Shaping a nanobody against ribonuclease VapC

The surface covered by this nanobody had a hydrophobic patch, formed largely by helices, beside a stretch of loops bearing exposed aspartates. It belonged to our target, the bacterial ribonuclease VapC. Every structure and binding change described here was computed, and none was measured.

The target sequence: MYMLDTNTCIYVLKNRSEKLRKKFKAIRSLCISSVTYGELCFGIENGDPRLKEERYAQLDRFTQRLLIDPWDEEAARQYGLIRAFLKREGKIIGNNDLLIAAHARSLDAVLVTNNTKEFSRVPDLTLEDWTEN

The starting nanobody: EVQLVESGGGLVQPGGSLRLSCAASGFDFEMYALGWFRQAPGQEREFVAAIRATGRSTDYSDSAEGRFTISRDNAKNTVYLQMNSLKPEDTGVYFCARVLYFHLPNEVDVWGQGTQVTVSS

The predicted pose of the binder on its target:
């Protein structure tokens, strides 16, 4: 199972790369956290109101190709473990990134992100970067 | 200090079974993937099995698949290897390991001291 982070979702929505389209078609199990979905909805609500309906339509088409996985009790258990670990190690990760890391670990998912430096602070979190940089 | 201490090795006849244990200390056990490796005399260490921190995902070498089972008990900070249908080619020193990346099981950052397994009549 592959879980996309918020920045990767934004990258995919803005870029029409043939390489990305092939990856989406080849992978049978794609998801985003409900946390990521909320962040994407926030981006629309906080953006230009004249584009709101169009951007929600785009988001709906994007999410038809993947599962919006609920952030649940198992994600919350991982959140507690990861947050306590990072505090003991004196390491910092952004609040929403921590929620997404916990969700990906709870599913044993591959987290697709371009922020590999920050997420690599979490042990046993498999990372891939699908951006072309 | 991070420690991995293996036990449960010994001499067993072909077709027999052994259960290896690895007691872990000095680190946040629930945060890490763990694995088992083995080394026959004159050979390089080879991957046997790995288990993710959640305990739900496992991986096995071709020779271990179907005969060996890796498991973990996070309450006891212990990882296990149940070995069934043992063959003479399973003889070697078995090492517990903390695996850096589950998808790259040869990326090990901490090794145990090893326990000897000998399969012979």
């Amino acid at each position: 199972m592959y879980m996309l982070d918020t920045n990767t979702c934004i990258y995919v929505l803005k870029n029409r790369s043939e390489k990305l389209r092939k990856k989406f078609k080849a992978i049978r199990s794609l998801c985003i956290s409900s946390v990521t979905y909320g962040e994407l909805c926030f981006g629309i609500e906080n953006g230009d109101p004249r584009l709101k309906e169009e951007r929600y339509a785009q988001l709906d088409r994007f999410t038809q190709r993947l599962l919006i996985d609920p952030w649940d009790e198992e994600a919350a258990r991982q959140y507690g473990l990861i947050r306590a670990f990072l505090k003991r190690e004196g390491k910092i990760i952004g609040n929403n990134d921590l929620l997404i890391a916990a969700h990906a670990r709870s599913l044993d998912a591959v987290l697709v992100t371009n922020n590999t430096k920050e997420f690599s602070r979490v042990p046993d979190l498999t990372l891939e970067d699908w951006t072309e940089n | 200090e991070v420690q991995l201490v293996e036990s449960g090795g010994g001499l067993v006849q072909p077709g027999g079974s052994l259960r290896l244990s690895c007691a872990a200390s000095g680190f946040d056990f629930e945060m890490y993937a763990l694995g088992w490796f083995r080394q026959a005399p004159g050979q390089e260490r080879e991957f046997v099995a790995a288990i993710r921190a959640t305990g739900r995902s496992t991986d096995y070498s071709d020779s271990a698949e179907g005969r060996f089972t890796i498991s973990r008990d996070n309450a006891k900070n212990t990882v296990y290897l149940q070995m069934n249908s043992l063959k003479p080619e399973d003889t070697g020193v078995y090492f517990c390991a903390r695996v850096l990346y589950f998808h790259l099981p040869n990326e090990v950052d901490v090794w145990g001291q090893g326990t000897q397994v000998t399969v012979s009549s």

Residues were numbered sequentially along each chain, without an antibody scheme. At the start, the binder's CDR1 loop lay over target L81, I82, F85 and P123, its CDR2 met target D108 and D124, and its CDR3 reached target T126. In each round, a script made substitutions in the best binder so far, which I will call the template.

1. We began in CDR1, with D to V at position 28 and A to F at position 33. D28 had rested on target F85 and formed a salt bridge with R88, while A33 only grazed target D124. The predicted grip loosened sharply. The variant could not be placed reliably, so a lost charge pair and crowding at position 33 remained only possible explanations.

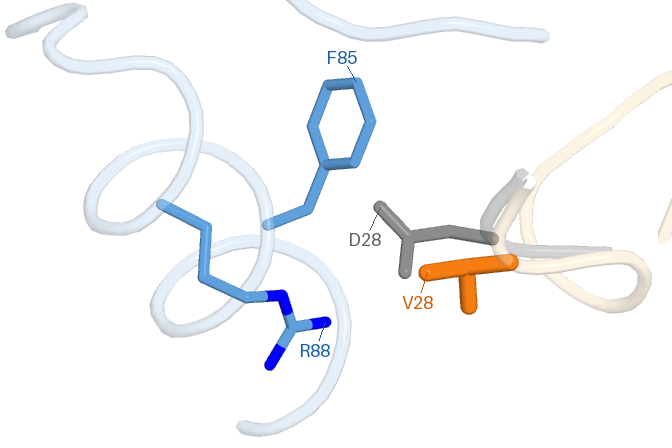
D to V at position 28 beside target F85 and R88, with the old side chain gray, the new one orange and target residues blue. Throughout, dashed lines are the polar contacts of just the one model drawn; the description keeps to bonds found in a majority of the models.

2. This round combined A to G at position 33 with three CDR3 substitutions: L to W at 100, Y to D at 101 and H to R at 103. Of the old residues, only H103 had a steady partner, target T126. The predicted outcome was a gain of affinity, and this became the template. W100 lay against target V122 and P123 and bonded backbone to backbone with D124. D101 hydrogen-bonded to target T126, and R103 touched target V110 and T126 while pairing with E128. Fuller use of CDR3 probably explained the gain, though no substitution was isolated.

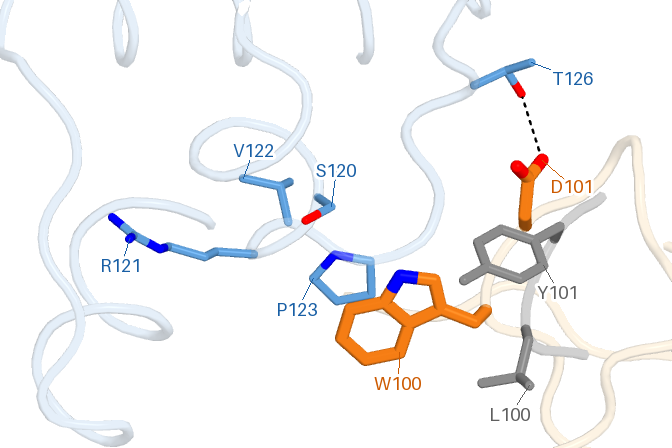
L to W at position 100 and Y to D at 101, with target V122, P123 and T126.

3. Next came D to Y at position 28, M to F at 31, G to F at 33 and S to H at 57. D28 had paired with target R88, and M31 had nestled among target L81, I82, F85, R105 and P123. G33 had skimmed target D124, and S57 had hydrogen-bonded to target D108. By the model's reckoning, this was a far weaker binder than the template. No dependable pose emerged, perhaps because the new rings demanded too much room.

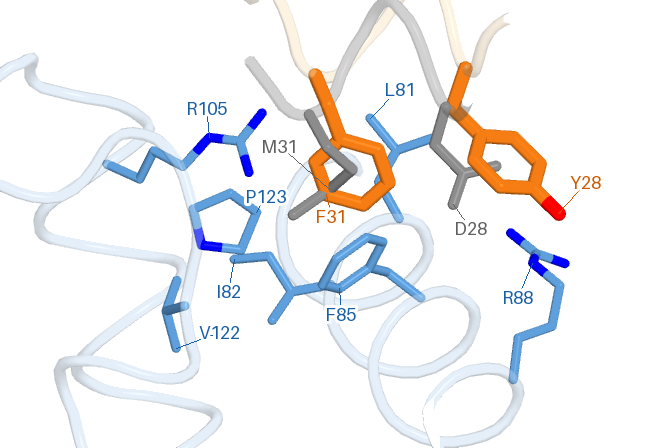
M to F at position 31 and D to Y at 28, with target L81, I82, F85 and R88.

4. The substitutions were R to K at position 52, A to E at 53, R to I at 56 and W to L at 100. On the target, R52 had formed salt bridges with D108 and D124, A53 had touched D124, R56 had bonded to the S106 backbone, and W100 had covered V122 and P123. Carrying these changes, the binder was severely impaired in modelled binding. Its position was uncertain, but a glutamate beside target D124 could have been repelled.

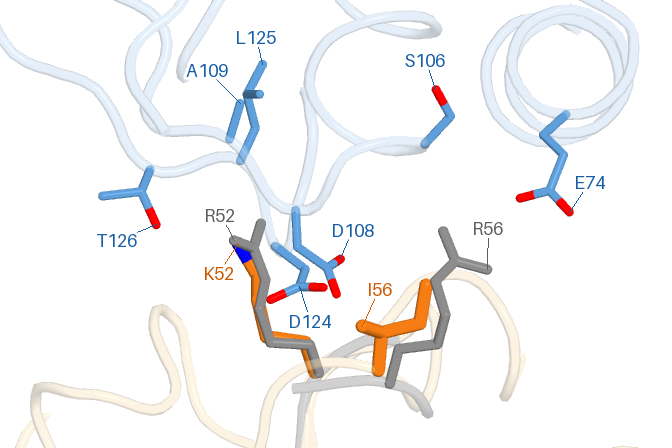
R to K at position 52 and R to I at 56, overlaid on the template's pose near target S106, D108 and D124.

5. Here we had E to A at position 30, M to L at 31, W to L at 100 and R to H at 103. E30 had leaned on target L81, M31 and W100 on the hydrophobic surface, and R103 had paired with target E128. The computed hold slackened greatly. A30 hardly reached the target, L31 lost target I82, L100 had no steady partner, and H103 lacked the salt bridge. Binder D28 and Y32 also came off target F85, suggesting a general loss of close packing.

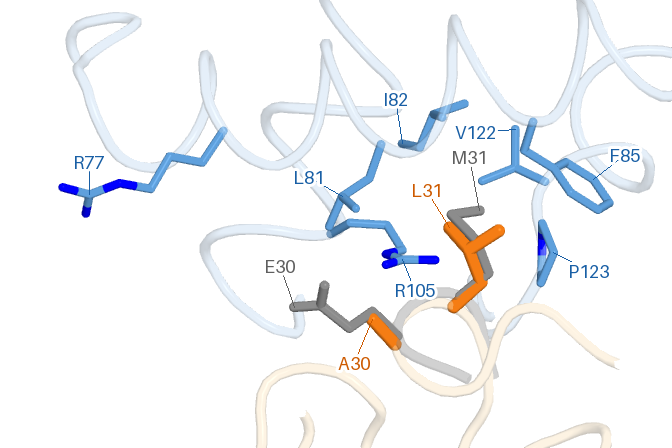
M to L at position 31 and E to A at 30, with target L81, I82, F85 and R105.

6. This round paired S to Y at position 57 with W to L at 100. S57 had bonded to target D108, and W100 had lain along target V122 to D124. The prediction was a loss of affinity. Y57 touched target D108 without the hydrogen bond, L100 made no lasting contact, and binder D101 lost its bond to target T126. The broad tryptophan ring may have helped seat CDR3, although the serine's loss could also have mattered.

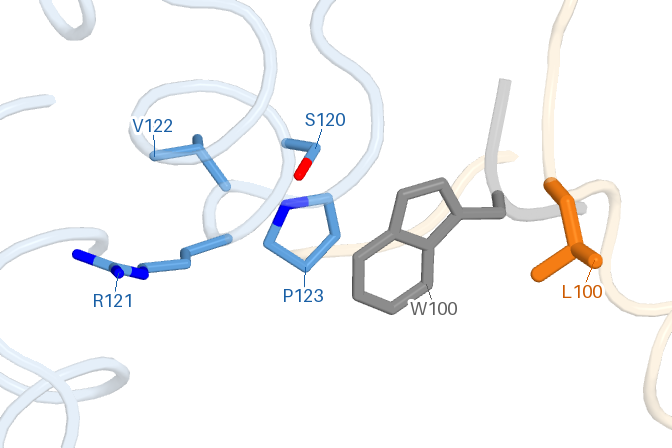
W to L at position 100, with target S120, R121, V122 and P123.

7. Then came Y to R at position 32, R to G at 52, R to P at 56 and S to D at 57. Y32 had sat against target F85 and P123, while the CDR2 residues had engaged target S106, D108 and D124. The model judged this a much weaker binder than the template. With no trustworthy pose, I could only suspect repulsion between binder D57 and target D108, or a loop reshaped by glycine and proline.

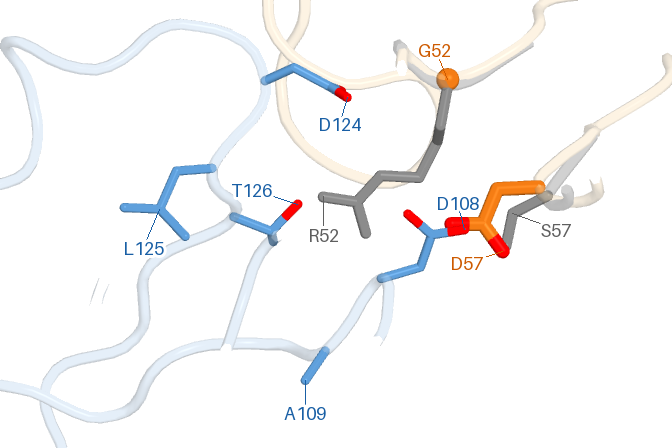
R to G at position 52 and S to D at 57, overlaid on the template's pose near target D108 and D124.

8. This variant carried E to Q at position 30, Y to L at 32, W to M at 100 and F to N at 102. On the target, E30 had touched L81, Y32 and W100 had shared P123, and F102 had brushed D124 and T126. With these substitutions, predicted binding fell far below the template's. The new contacts were unresolved, but removing so much aromatic surface plausibly spoiled the fit.

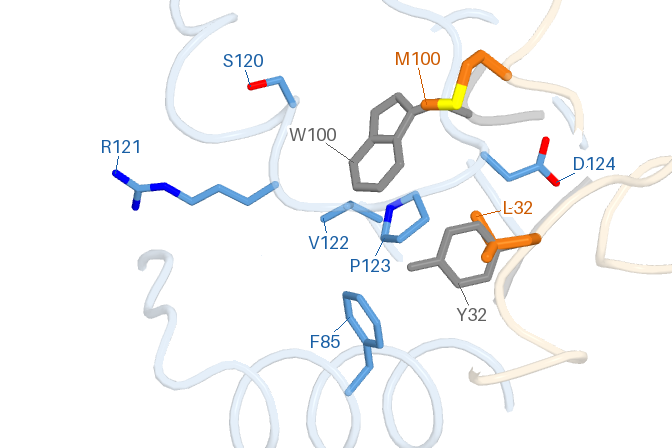
W to M at position 100 and Y to L at 32, with target F85, V122 and P123.

9. We moved to E to L at position 30, G to R at 33, R to S at 52 and D to G at 101. E30 had met target L81 and R105, G33 had lain near target D124, R52 had held the aspartates, and D101 had bonded to target T126. The modelled grip loosened. L30 kept its predecessor's contacts, R33 reached target D124, and S52 bonded only to target D108. G101 lost contact, while W100 and R103 each gave up part of their hold, so a less settled CDR3 was a likely cause.

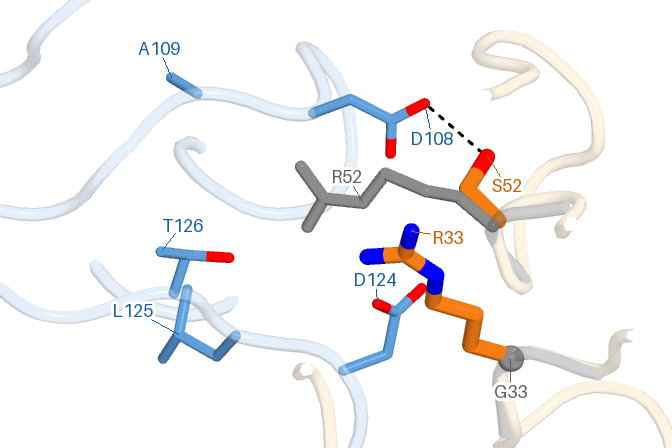
R to S at position 52 and G to R at 33, with target D108, D124 and T126.

10. The next substitutions were M to V at position 31 and S to R at 57. M31 had spanned the hydrophobic patch, and S57 had bonded to target D108. The computed result was lower affinity. V31 kept target F85 and P123 but lost L81 and I82, and R57 touched target D108 without a hydrogen bond. Binder E30 lost its backbone bond to target R105, although W100 gained contact with target S120 and R121. Valine was probably too short to stand in for methionine, but its effect was not isolated.

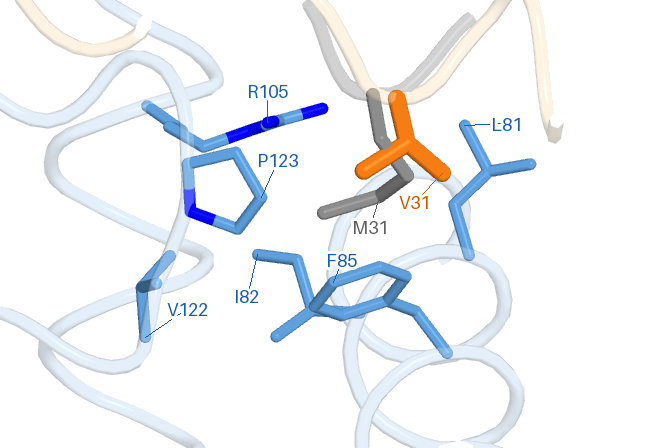
M to V at position 31, with target L81, I82, F85 and P123.

11. This round brought E to F at position 30 and R to Y at 56. E30 had rested on target L81 and bonded through its backbone to R105, while R56 had bonded to the backbone of target S106. In the model's estimate, the variant bound far more weakly than the template. F30 merely brushed target R105, and Y56 scarcely reached target E74. Binder W100 gained a bond to target S120, which apparently could not offset the lost contacts.

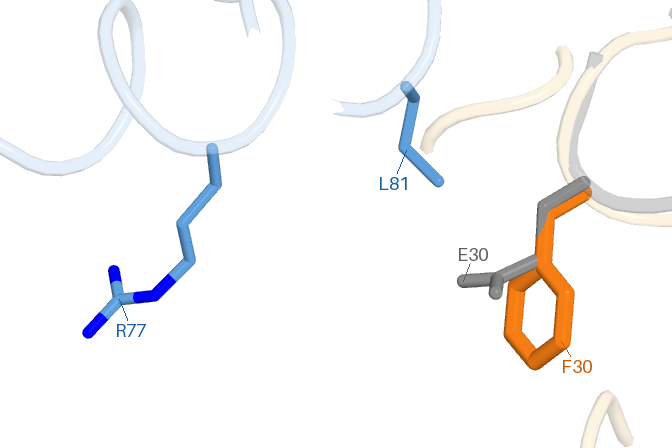
E to F at position 30, with target R77 and L81.

12. Next were T to Y at position 54, R to V at 56, S to Y at 57 and D to L at 101. T54 and S57 had hydrogen-bonded to target D108, R56 to target S106, and D101 to target T126. So altered, the binder was heavily impaired in predicted binding. No convincing arrangement was found, possibly because tyrosines could not fit where small hydroxyl side chains had approached the aspartate.

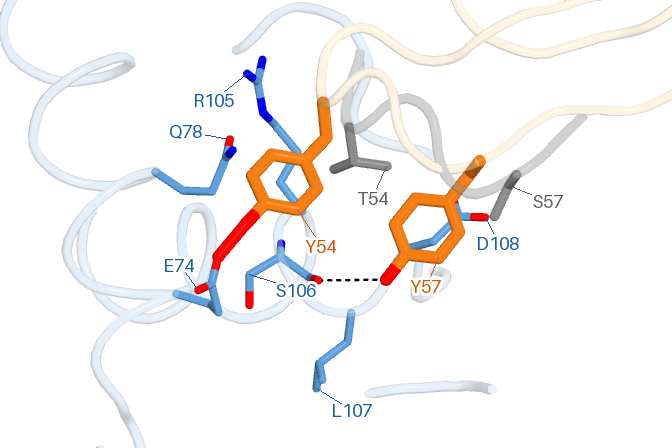
T to Y at position 54 and S to Y at 57, with target R105, S106 and D108.

13. Here M to E at position 31 accompanied R to N at 52. M31 had occupied the hydrophobic patch, and R52 had paired with target D108 and D124. The expected hold on the target weakened drastically. The pose was too uncertain to read, though pressing a charged glutamate into a greasy surface would likely have been costly.

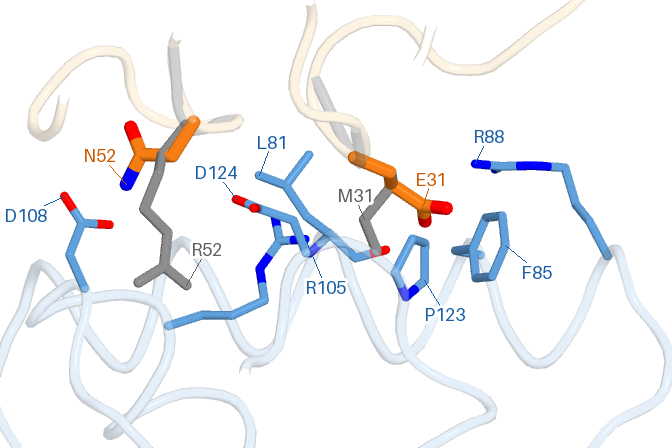
M to E at position 31 and R to N at 52, overlaid on the template's pose near target L81, F85, D108 and D124.

14. This variant had D to T at position 28, R to S at 52, W to L at 100 and R to H at 103. The old charged residues had formed salt bridges with target R88, D108, D124 and E128, and W100 had covered target V122 and P123. The forecast was a drop in affinity. T28, S52 and H103 hydrogen-bonded to target R88, D108 and T126, respectively. L100 kept the backbone bond to target D124 but lost the packing, which may have contributed, along with the missing charge pairs.

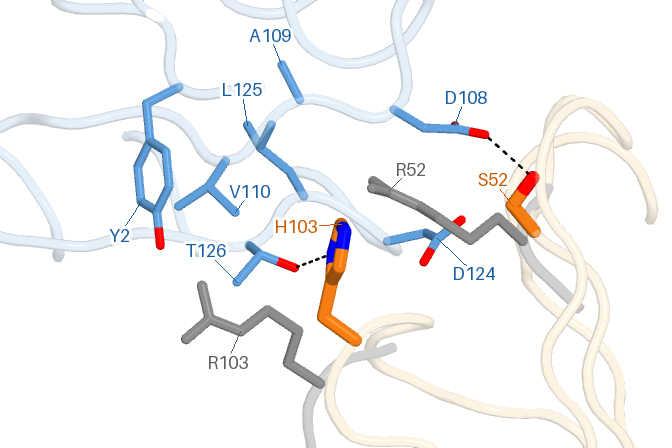
R to S at position 52 and R to H at 103, with target D108, V110, D124 and T126.

15. Within CDR2, R to S at position 52 joined R to K at 56. R52 had bridged target D108 and D124, and R56 had bonded to the backbone of target S106. By the model's reckoning, this was a stronger binder, and it became the template. S52 hydrogen-bonded to target D108, while K56 kept the backbone bond and added a salt bridge with target E74. Binder F102 and R103 gained bonds to target D124 and D108, respectively, although R103 lost target E128 and D101 sat near the like charge of target D124. The smaller serine perhaps made room for CDR3, a benefit that other substitutions could have masked in rounds 9 and 14, but the lysine might equally have been responsible.

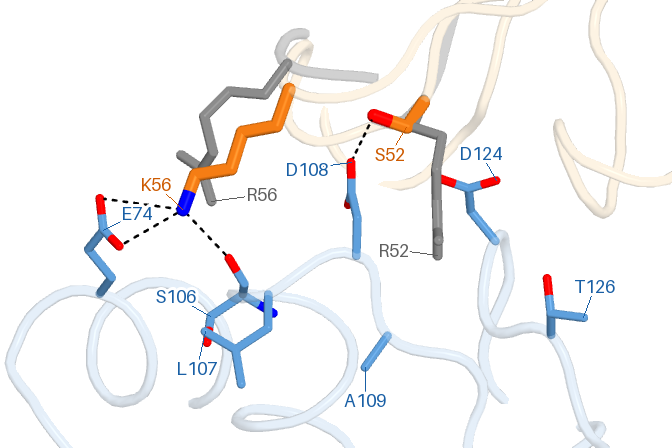
R to S at position 52 and R to K at 56, with target E74, S106, D108 and D124.

16. This round made D to T at position 28, Y to F at 32, L to M at 34 and F to W at 102. D28 had touched target F85 and paired with R88, but lay near the similarly charged E89. Y32 had covered target F85 and P123, L34 had no steady contact, and the F102 backbone had bonded to target D124. Carrying these substitutions, the binder improved on the template in predicted binding, and they were kept. T28 hydrogen-bonded to target R88, F32 preserved the packing, M34 stayed out of contact, and W102 added packing against target D124. Reduced repulsion and a larger ring may both have helped.

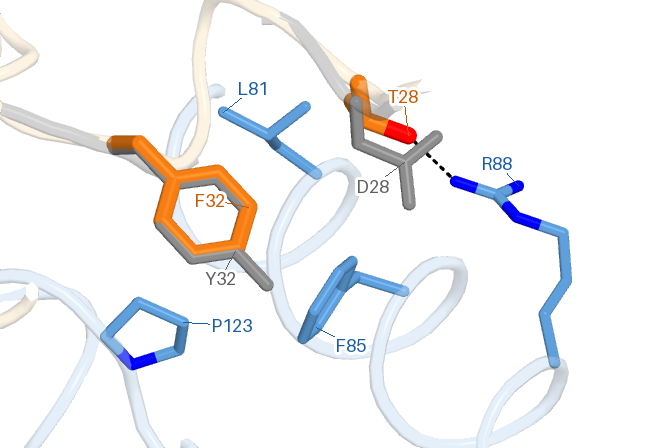
D to T at position 28 and Y to F at 32, with target F85, R88 and P123.

The best design overall came from round 16 and also carried the substitutions of rounds 2 and 15. It was predicted to bind far better than the start, with a confidently modelled interface.

Its sequence: EVQLVESGGGLVQPGGSLRLSCAASGFTFEMFGMGWFRQAPGQEREFVAAISATGKSTDYSDSAEGRFTISRDNAKNTVYLQMNSLKPEDTGVYFCARVWDWRLPNEVDVWGQGTQVTVSS

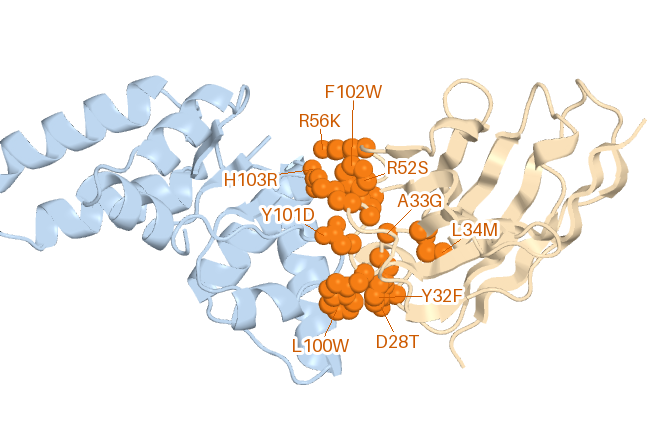
The whole final complex, with the target pale blue, the binder pale orange and side chains differing from the start as orange spheres.

So what did this target want? Substitutions always came in groups, so each preference was an inference. In CDR1, the predictions favored a long, flexible, nonpolar M31 on the hydrophobic patch, flanked by E30 and an aromatic ring at 32, with a neutral T28 able to meet target R88. In CDR2, they favored small hydroxyl side chains at 52, 54 and 57 around target D108, a compact A53, and a lysine at 56 reaching target E74. In CDR3, they favored W100 over target V122 and P123, W102 against target D124, and D101 and R103 around target T126.

The changes to avoid, on these predictions, were shortening or charging position 31, replacing E30 or W100, putting bulky residues at 33, 54 or 57, and adding acidic side chains to CDR2 beside the target's aspartates.